Biochemist: The target is a bacterial type-4 uracil-DNA glycosylase: MTSEDRAERLRLLQEEASACTSCRLHEGRTTVVFGDGSHDADLMFIGEGPGQHEDEQGLPFVGRSGQLLSTLLERVGLSRPEVYIANVVKCRPPGNRDPRPDEIDACKGYLIEQLRIIDPAVVVTLGNFSTKLLLKTETGITRMRGQIYPWWGRHVVPTFHPAAALRNGPRVVEEMVSDLQLAVSVIEQRPEPVPAEPPEPQQTAMFS

The starting nanobody, numbered sequentially along its chain, is: EVQLVESGGGLVQAGGSLRLSCVASGILIEDHDFAWYRQPPGNERDWVATISDGDTSYADSVKGRFTVSRDNAKNTLYLQMNSLEPEDTATYYCWDILNLIWGQGTLVTVSS

Predicted complex (target, then binder):
């Protein structure tokens, strides 16, 4: 898939998502928060869902947690335009509650297509929710982070959600920087991209 | 360049008070979240207090004795420390949480 093809397919998917009414979350949203960043990104971040500022601006990770994420990217020599940032659900849950299983099921198709179109070499999961969902584990982020997991022909590097660093201070920040450095090292050591089969059947099942 | 400069530390008798200042440059403090940490001699930095958009929180060991505040016009954070105890002896740091920037620290010594 060429860069132009990825950009066009991502644009069309965003138009579809922006009009979506497939679950109850559309009733309470201000804006669909599809994702943001490079359609050619090697590194993609996956969080849980939009908060208040994200819902108002239509962009993922733009509140306090998002500002910290931008600072962490800079610490490891990256910027937001170079990566892709998305959430499992695209609409803000009322009161910032966790998404329900039926809401995830209704929305996950957009995330699956984003992963297929962008085809990042490394996915960074931000916090317990996205880590447990993608890796199909009950193991918490404290034990899962700091490692590289094979996942559908790609690599997953779990790390804390930036909100955890806002609450728990500089030790969590240093661990997140270390995890991001690990993700960058996987990209730099990748010798040649080999086109992998899209993991469509397994990615469809990753949320079951 | 973002910089934080603490001042107001010194020697004080137990039961006394001090007010620490943290002057910011390169940012507007009203747009950021800040914390005070302290490092007792030979120990790691301990959380003292956080101020975020007008919400404040405190470590149990200082609750009711310490107050964090800010003056946006002076671009300055404050830590008012009352009823000081020898266990409060430490180097005090302010921390811009969103930029991950620390001040140089100011030493507080509480004598018995």
């Amino acid at each position: 898939m060429t860069s132009e093809d990825r950009a066009e397919r991502l644009r069309l998917l965003q138009e579809e998502a922006s009009a979506c009414t497939s679950c109850r979350l559309h009733e309470g949203r201000t804006t669909v928060v599809f994702g943001d960043g490079s359609h050619d990104a090697d590194l993609m971040f996956i969080g849980e869902g939009p908060g208040q500022h994200e819902d108002e601006q239509g962009l993922p990770f733009v509140g306090r947690s998002g500002q910290l994420l931008s600072t962490l990217l800079e610490r490891v020599g990256l910027s937001r335009p170079e990566v892709y940032i998305a959430n499992v659900v695209k609409c803000r849950p009322p009161g910032n509650r966790d998404p329900r299983p039926d809401e995830i099921d209704a929305c996950k198709g957009y995330l699956i297509e984003q992963l297929r179109i962008i085809d990042p070499a490394v996915v960074v999961t931000l916090g317990n929710f996205s880590t447990k969902l993608l890796l199909k584990t009950e193991t918490g982020i404290t034990r899962m982070r700091g490692q590289i997991y094979p996942w559908w022909g790609r690599h997953v590097v779990p790390t804390f959600h930036p909100a955890a660093a806002l609450r728990n201070g500089p030790r969590v920040v240093e661990e997140m920087v270390s995890d991001l450095q690990l993700a960058v090292s996987v990209i730099e050591q990748r010798p040649e991209p080999v086109p992998a089969e899209p993991p469509e059947p397994q990615q469809t099942a990753m949320f079951s | 360049e973002v910089q934080l400069v603490e001042s107001g530390g010194g020697l004080v008798q137990a039961g006394g008070s001090l007010r620490l200042s943290c002057v910011a440059s390169g940012i507007l403090i009203e747009d950021h979240d800040f914390a005070w940490y302290r490092q007792p001699p030979g120990n790691e930095r301990d959380w003292v207090a956080t101020i975020s958009d007008g919400d404040t929180s405190y470590a149990d060991s200082v609750k009711g004795r310490f107050t964090v505040s800010r003056d946006n016009a002076k671009n300055t954070l404050y830590l008012q420390m009352n009823s000081l105890e020898p266990e409060d002896t430490a180097t005090y740091y302010c921390w811009d949480i969103l930029n991950l920037i620390w001040g140089q620290g100011t030493l507080v010594t509480v004598s018995s």

Structural biologist: The structures and binding effects are all model predictions, so experiments might show something different.

Biochemist: Evaluate I97Y in the nanobody: is it predicted to bind better, worse or equally?

Structural biologist: Much worse. In CDR3, I97 rests against the target's L166, whereas the tyrosine mutant finds no reliable binding arrangement. The ring may be too bulky here.

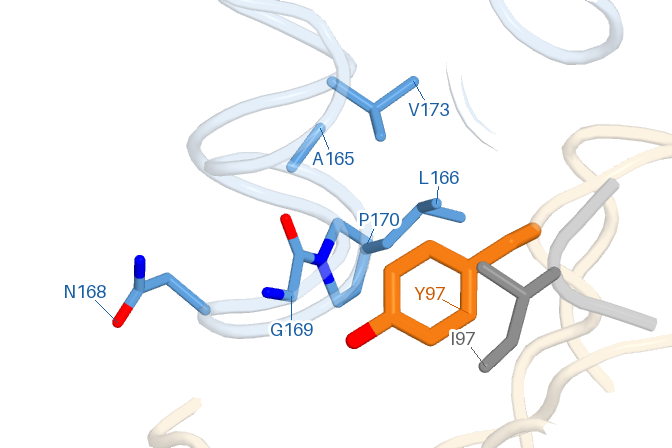
I97Y near target L166, P170 and V173, with the old side chain gray, the new one orange and target residues blue. Here and below, any dashes link polar atoms that lie close in one sampled model; the description keeps to bonds found in a majority of the models.

Biochemist: How would predicted binding shift with I97Q?

Structural biologist: It would probably not shift. Glutamine replaces the nonpolar contact with a hydrogen bond to the backbone of target L166, apparently an even trade. The starting design remains the reference.

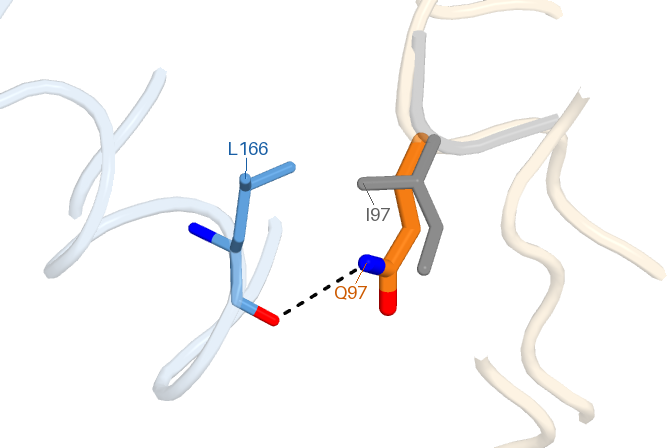
I97Q beside target L166.

Biochemist: Does W95Y make this a weaker binder in the model?

Structural biologist: Yes, far weaker. W95, also in CDR3, covers the target's G169, P170 and V173, and with tyrosine the complex becomes uncertain. Tryptophan's broad double ring probably suits that surface better than a single ring.

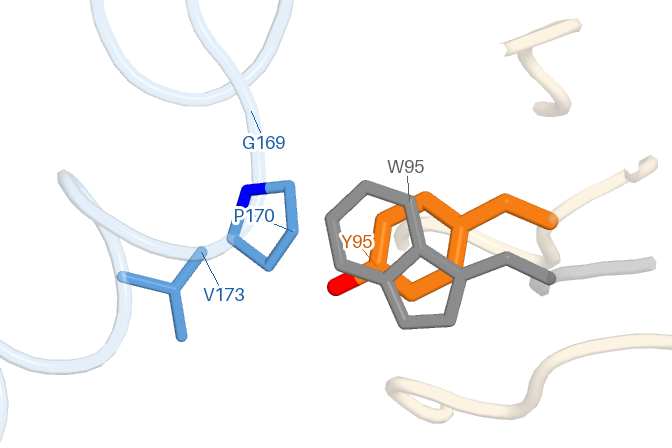
W95Y with target G169, P170 and V173.

Biochemist: Does S52V give better predicted affinity than the reference has?

Structural biologist: Yes, better affinity. S52 in CDR2 has no lasting contact with the target, while valine nestles against its L166 and R167. Leucine and the carbon stem of arginine both suit a nonpolar partner, which likely explains the gain. This mutant becomes the reference.

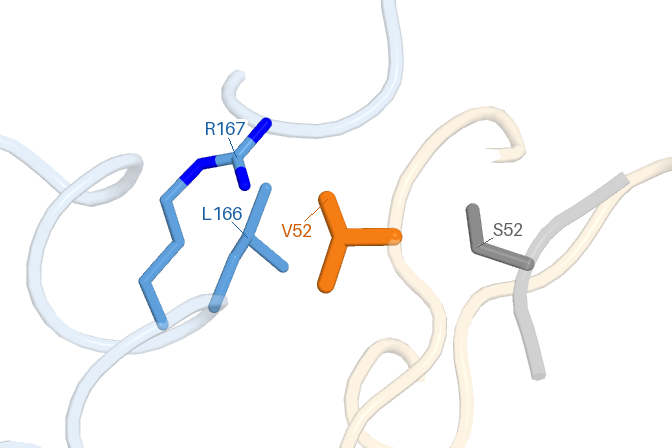
S52V beside target L166 and R167.

Biochemist: Would L100Y disrupt binding?

Structural biologist: Yes, the prediction is severe disruption. L100 in CDR3 lies against the target's helical residues L68, T71, R75 and V173, and its backbone hydrogen-bonds to R75. Tyrosine yields no dependable complex, perhaps because a rigid ring cannot fit where the branched leucine does.

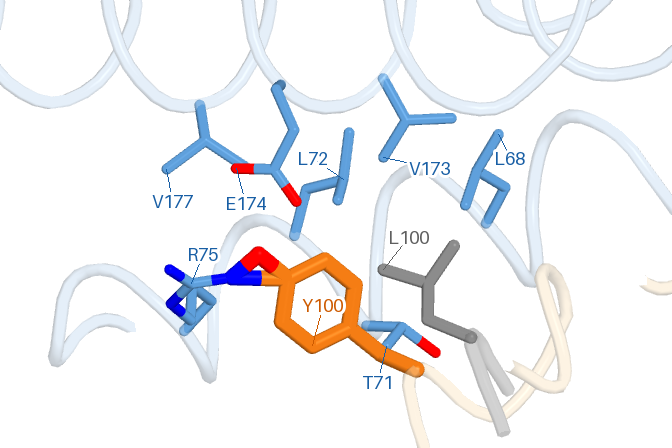
L100Y among target L68, T71, R75 and V173.

Biochemist: Is L100F predicted to improve binding, or to be a liability?

Structural biologist: It's a major liability. Leucine's snug contacts again give way to an uncertain placement. Phenylalanine lacks tyrosine's hydroxyl, so the ring itself looks like the trouble.

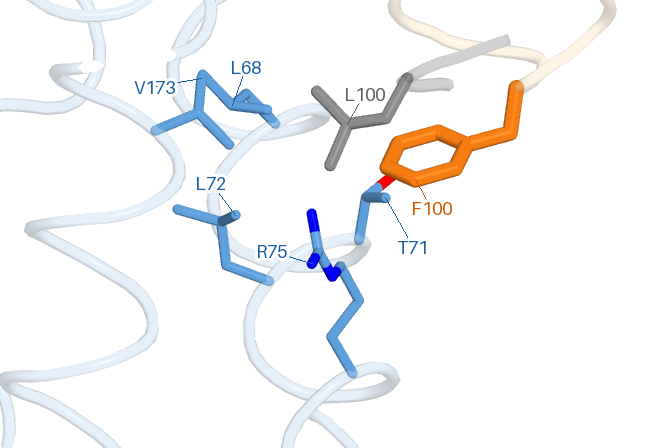
L100F with target L68, T71, L72, R75 and V173.

Biochemist: How does L98F come out: better, worse or equivalent?

Structural biologist: A much worse binder, as modelled. L98 in CDR3 leans on target R64, and its backbone hydrogen-bonds to target T71. With phenylalanine, the nanobody has no convincing position on the target, so this spot may need something slimmer or more flexible.

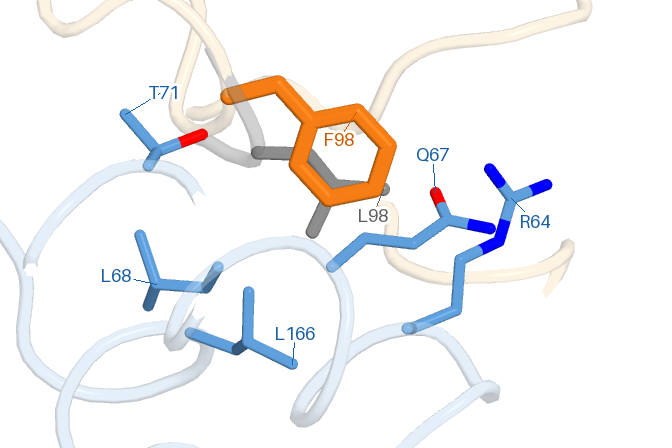
L98F near target R64, Q67, L68 and T71.

Biochemist: What would L98Q do to predicted binding?

Structural biologist: It would probably strengthen it. Glutamine preserves the R64 contact and the backbone bond to T71, and also reaches the target's Q67. A flexible, neutral amide plausibly suits these polar neighbours better than leucine does. The reference now carries S52V/L98Q.

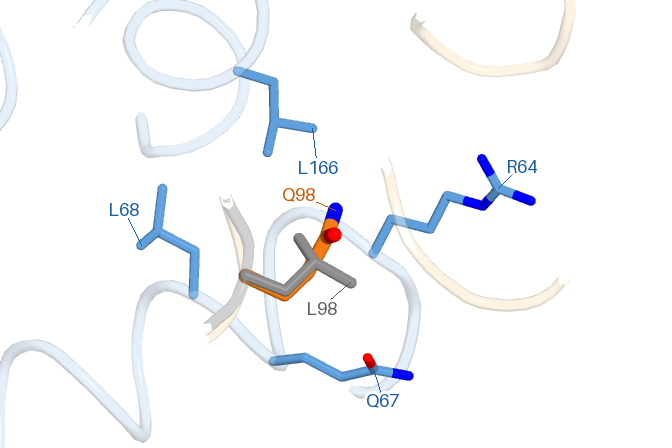
L98Q beside target R64, Q67 and L68.

Biochemist: Is binding expected to be weaker with L100H?

Structural biologist: Yes, much weaker. L100 still sits against the target's L68, T71, R75 and V173 in the reference, but histidine gives no trustworthy complex. Even a smaller, more polar ring fares badly, suggesting that the site favors leucine's aliphatic shape.

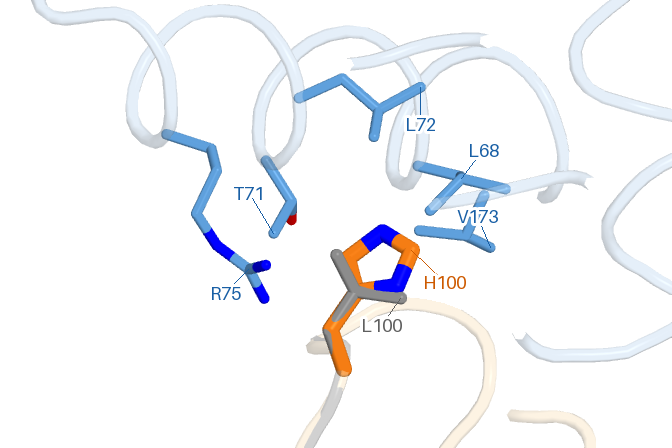
L100H laid onto the earlier design's pose, with target L68, T71, R75 and V173.

Biochemist: Does Q98E beat the reference on predicted affinity?

Structural biologist: No, affinity is far poorer. Q98 contacts the target's R64, Q67 and T71, while the glutamate mutant has no well-defined binding mode. An acid might seem a natural partner for R64, but the nanobody's D33 already pairs with it. Glutamate is nearly glutamine's shape, so the charge is the likely problem.

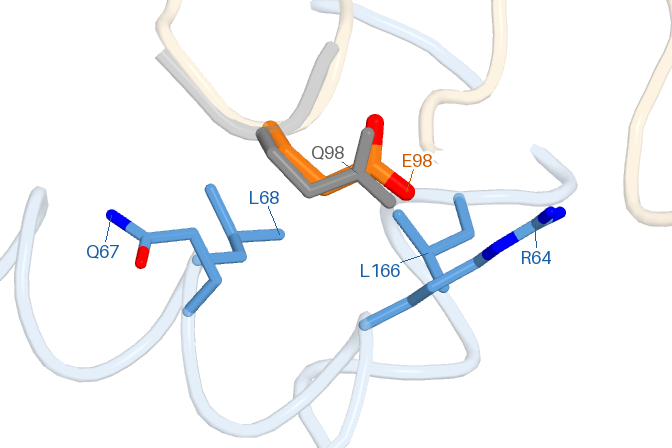
Q98E near target R64, Q67 and L68.

Biochemist: Would D33V disturb the modelled binding?

Structural biologist: Yes, badly. D33 in CDR1 lies against target R64 and forms a salt bridge with it, whereas valine touches target L166 instead. The nanobody's Q98 gains a hydrogen bond to target Q67, and its R70 no longer sits near the like-charged R64. However, its V52 loses contact with target R167, and its D55 loses a salt bridge to that same arginine. Losing both bridges probably outweighs the gains.

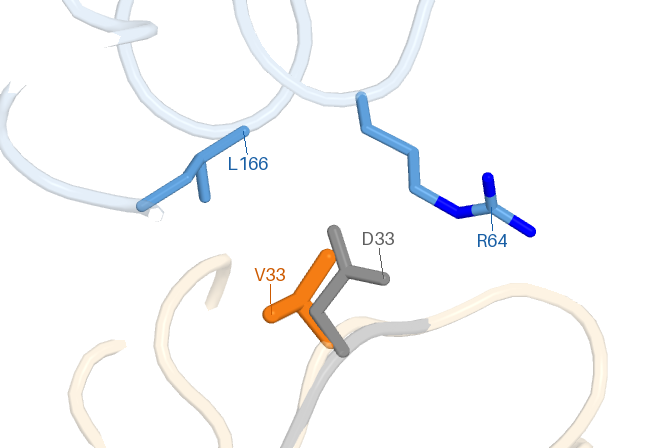
D33V with target R64 and L166.

Biochemist: Is I97V a help or a liability?

Structural biologist: It's a predicted liability, though a milder one than tyrosine. Valine still touches target L166, but the bridge from the nanobody's D55 to target R167 disappears. The shorter side chain may let the binder settle differently, although the contacts don't show how.

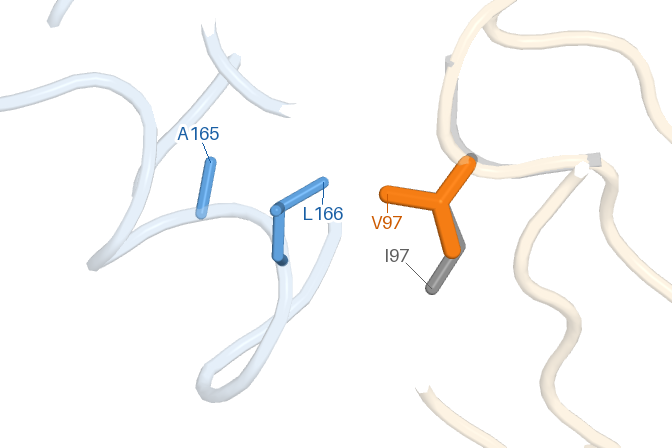
I97V beside target A165 and L166.

Biochemist: Evaluate W95N: better binder, worse binder or equivalent?

Structural biologist: Far worse, by prediction. Tryptophan spans the target's G169, P170 and V173, and with asparagine no credible complex emerges. A small polar side chain presumably cannot cover that nonpolar patch.

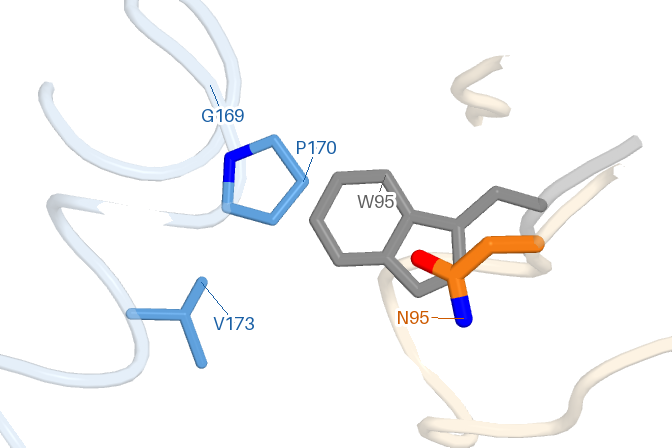
W95N with target G169, P170 and V173.

Biochemist: How would binding shift if the nanobody took on I97W?

Structural biologist: It would likely weaken sharply. In place of isoleucine's contact with target L166, the model offers no reliable fit, as with tyrosine. Since glutamine is tolerated and valine loses ground, the position seems to prefer a medium-sized side chain.

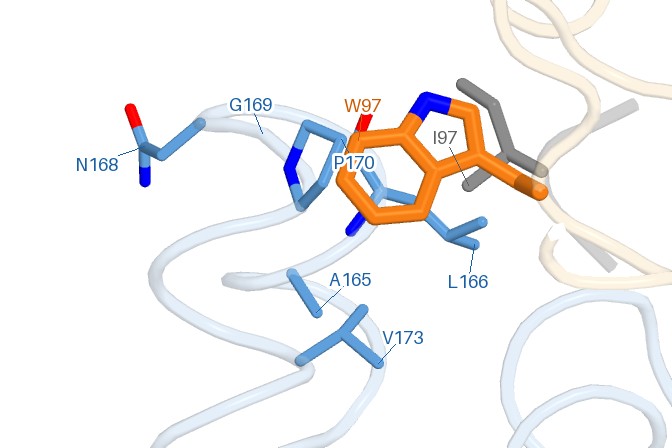
I97W near target L166, G169, P170 and V173.

Biochemist: Does D55S make the nanobody a weaker binder?

Structural biologist: Yes, it is predicted to be weaker. D55 in CDR2 forms the salt bridge with target R167, while the short, neutral serine makes no persistent contact. The nanobody's V52 also loses touch with R167, so the aspartate may hold that arginine where valine can reach it.

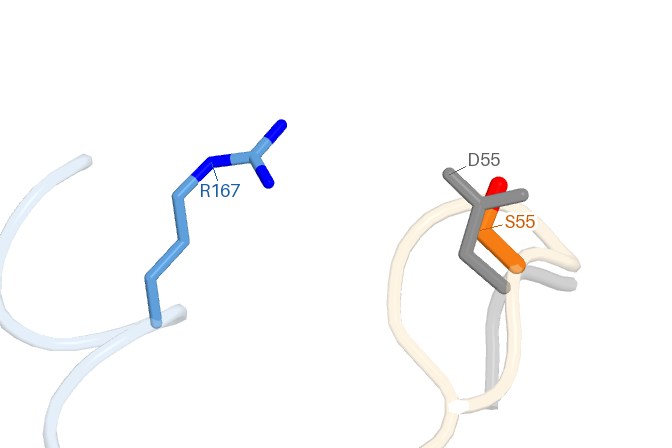
D55S beside target R167.

Biochemist: Does W95F give higher computed affinity than the reference?

Structural biologist: No, much lower. Tryptophan's contacts with the target's G169, P170 and V173 give way to an unresolved binding mode. Phenylalanine is both aromatic and nonpolar, so those properties seem insufficient without the size and shape of the indole.

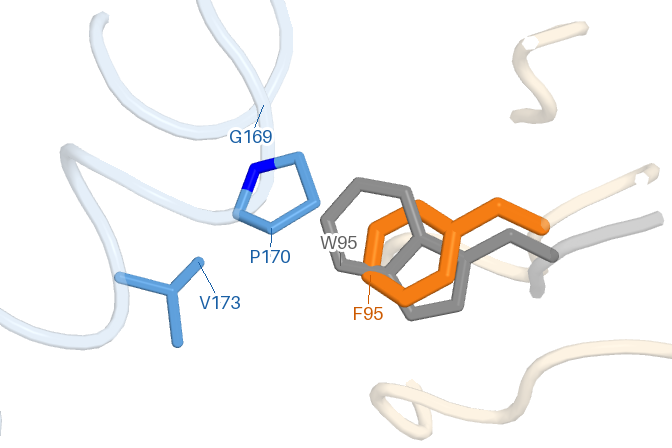
W95F with target G169, P170 and V173.

Biochemist: Would D33F disrupt binding?

Structural biologist: Yes, heavily, according to the model. Phenylalanine cannot reproduce aspartate's salt bridge with target R64, and the complex cannot be placed with confidence. Both a small and a large nonpolar replacement fare poorly, which points to the charge pairing as what matters.

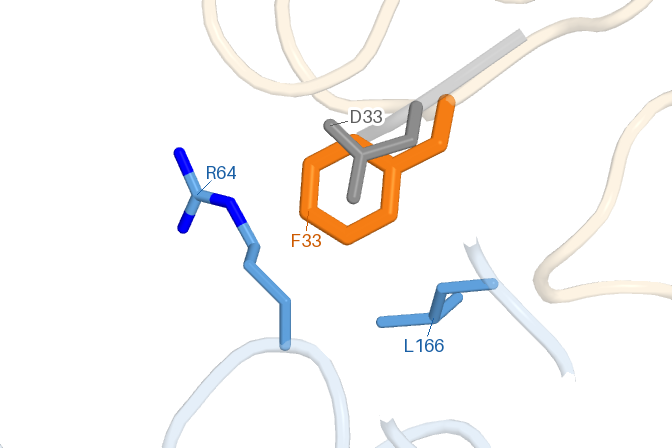
D33F near target R64 and L166.

Biochemist: Which design comes out best overall?

Structural biologist: The S52V/L98Q mutant, which is predicted to bind far better than the starting nanobody, with moderate confidence in its interface. Its sequence is: EVQLVESGGGLVQAGGSLRLSCVASGILIEDHDFAWYRQPPGNERDWVATIVDGDTSYADSVKGRFTVSRDNAKNTLYLQMNSLEPEDTATYYCWDIQNLIWGQGTLVTVSS

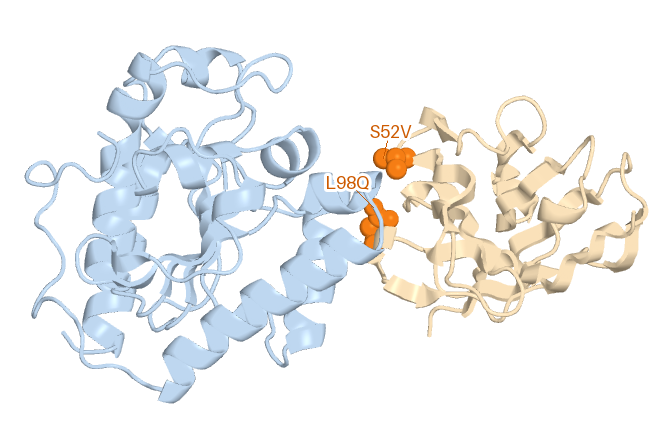
The whole final complex, with the target pale blue, the nanobody pale orange and the S52V/L98Q side chains as orange spheres.

Biochemist: What does this target want from a binder?

Structural biologist: The predictions favor closely fitted nonpolar contacts together with two salt bridges. The nanobody's W95 covers the target's G169, P170 and V173, and its framework Y37 and W102, which are untested here, also meet P170. Leucine at binder position 100 suits the target's L68, T71, R75 and V173. Position 97 does best with a medium-sized side chain against target L166, either isoleucine or, in the starting design, glutamine.

Around the target's arginines, the predictions favor aspartate at binder position 33 for R64, and aspartate at 55 with valine at 52 for R167. Neutral glutamine at 98 suits the target's R64 and Q67 while preserving the backbone bond to T71. They argue against aromatic rings at 97, 98 or 100, anything smaller than tryptophan at 95, shortening 97 to valine, a negative charge at 98, and removing either bridging aspartate.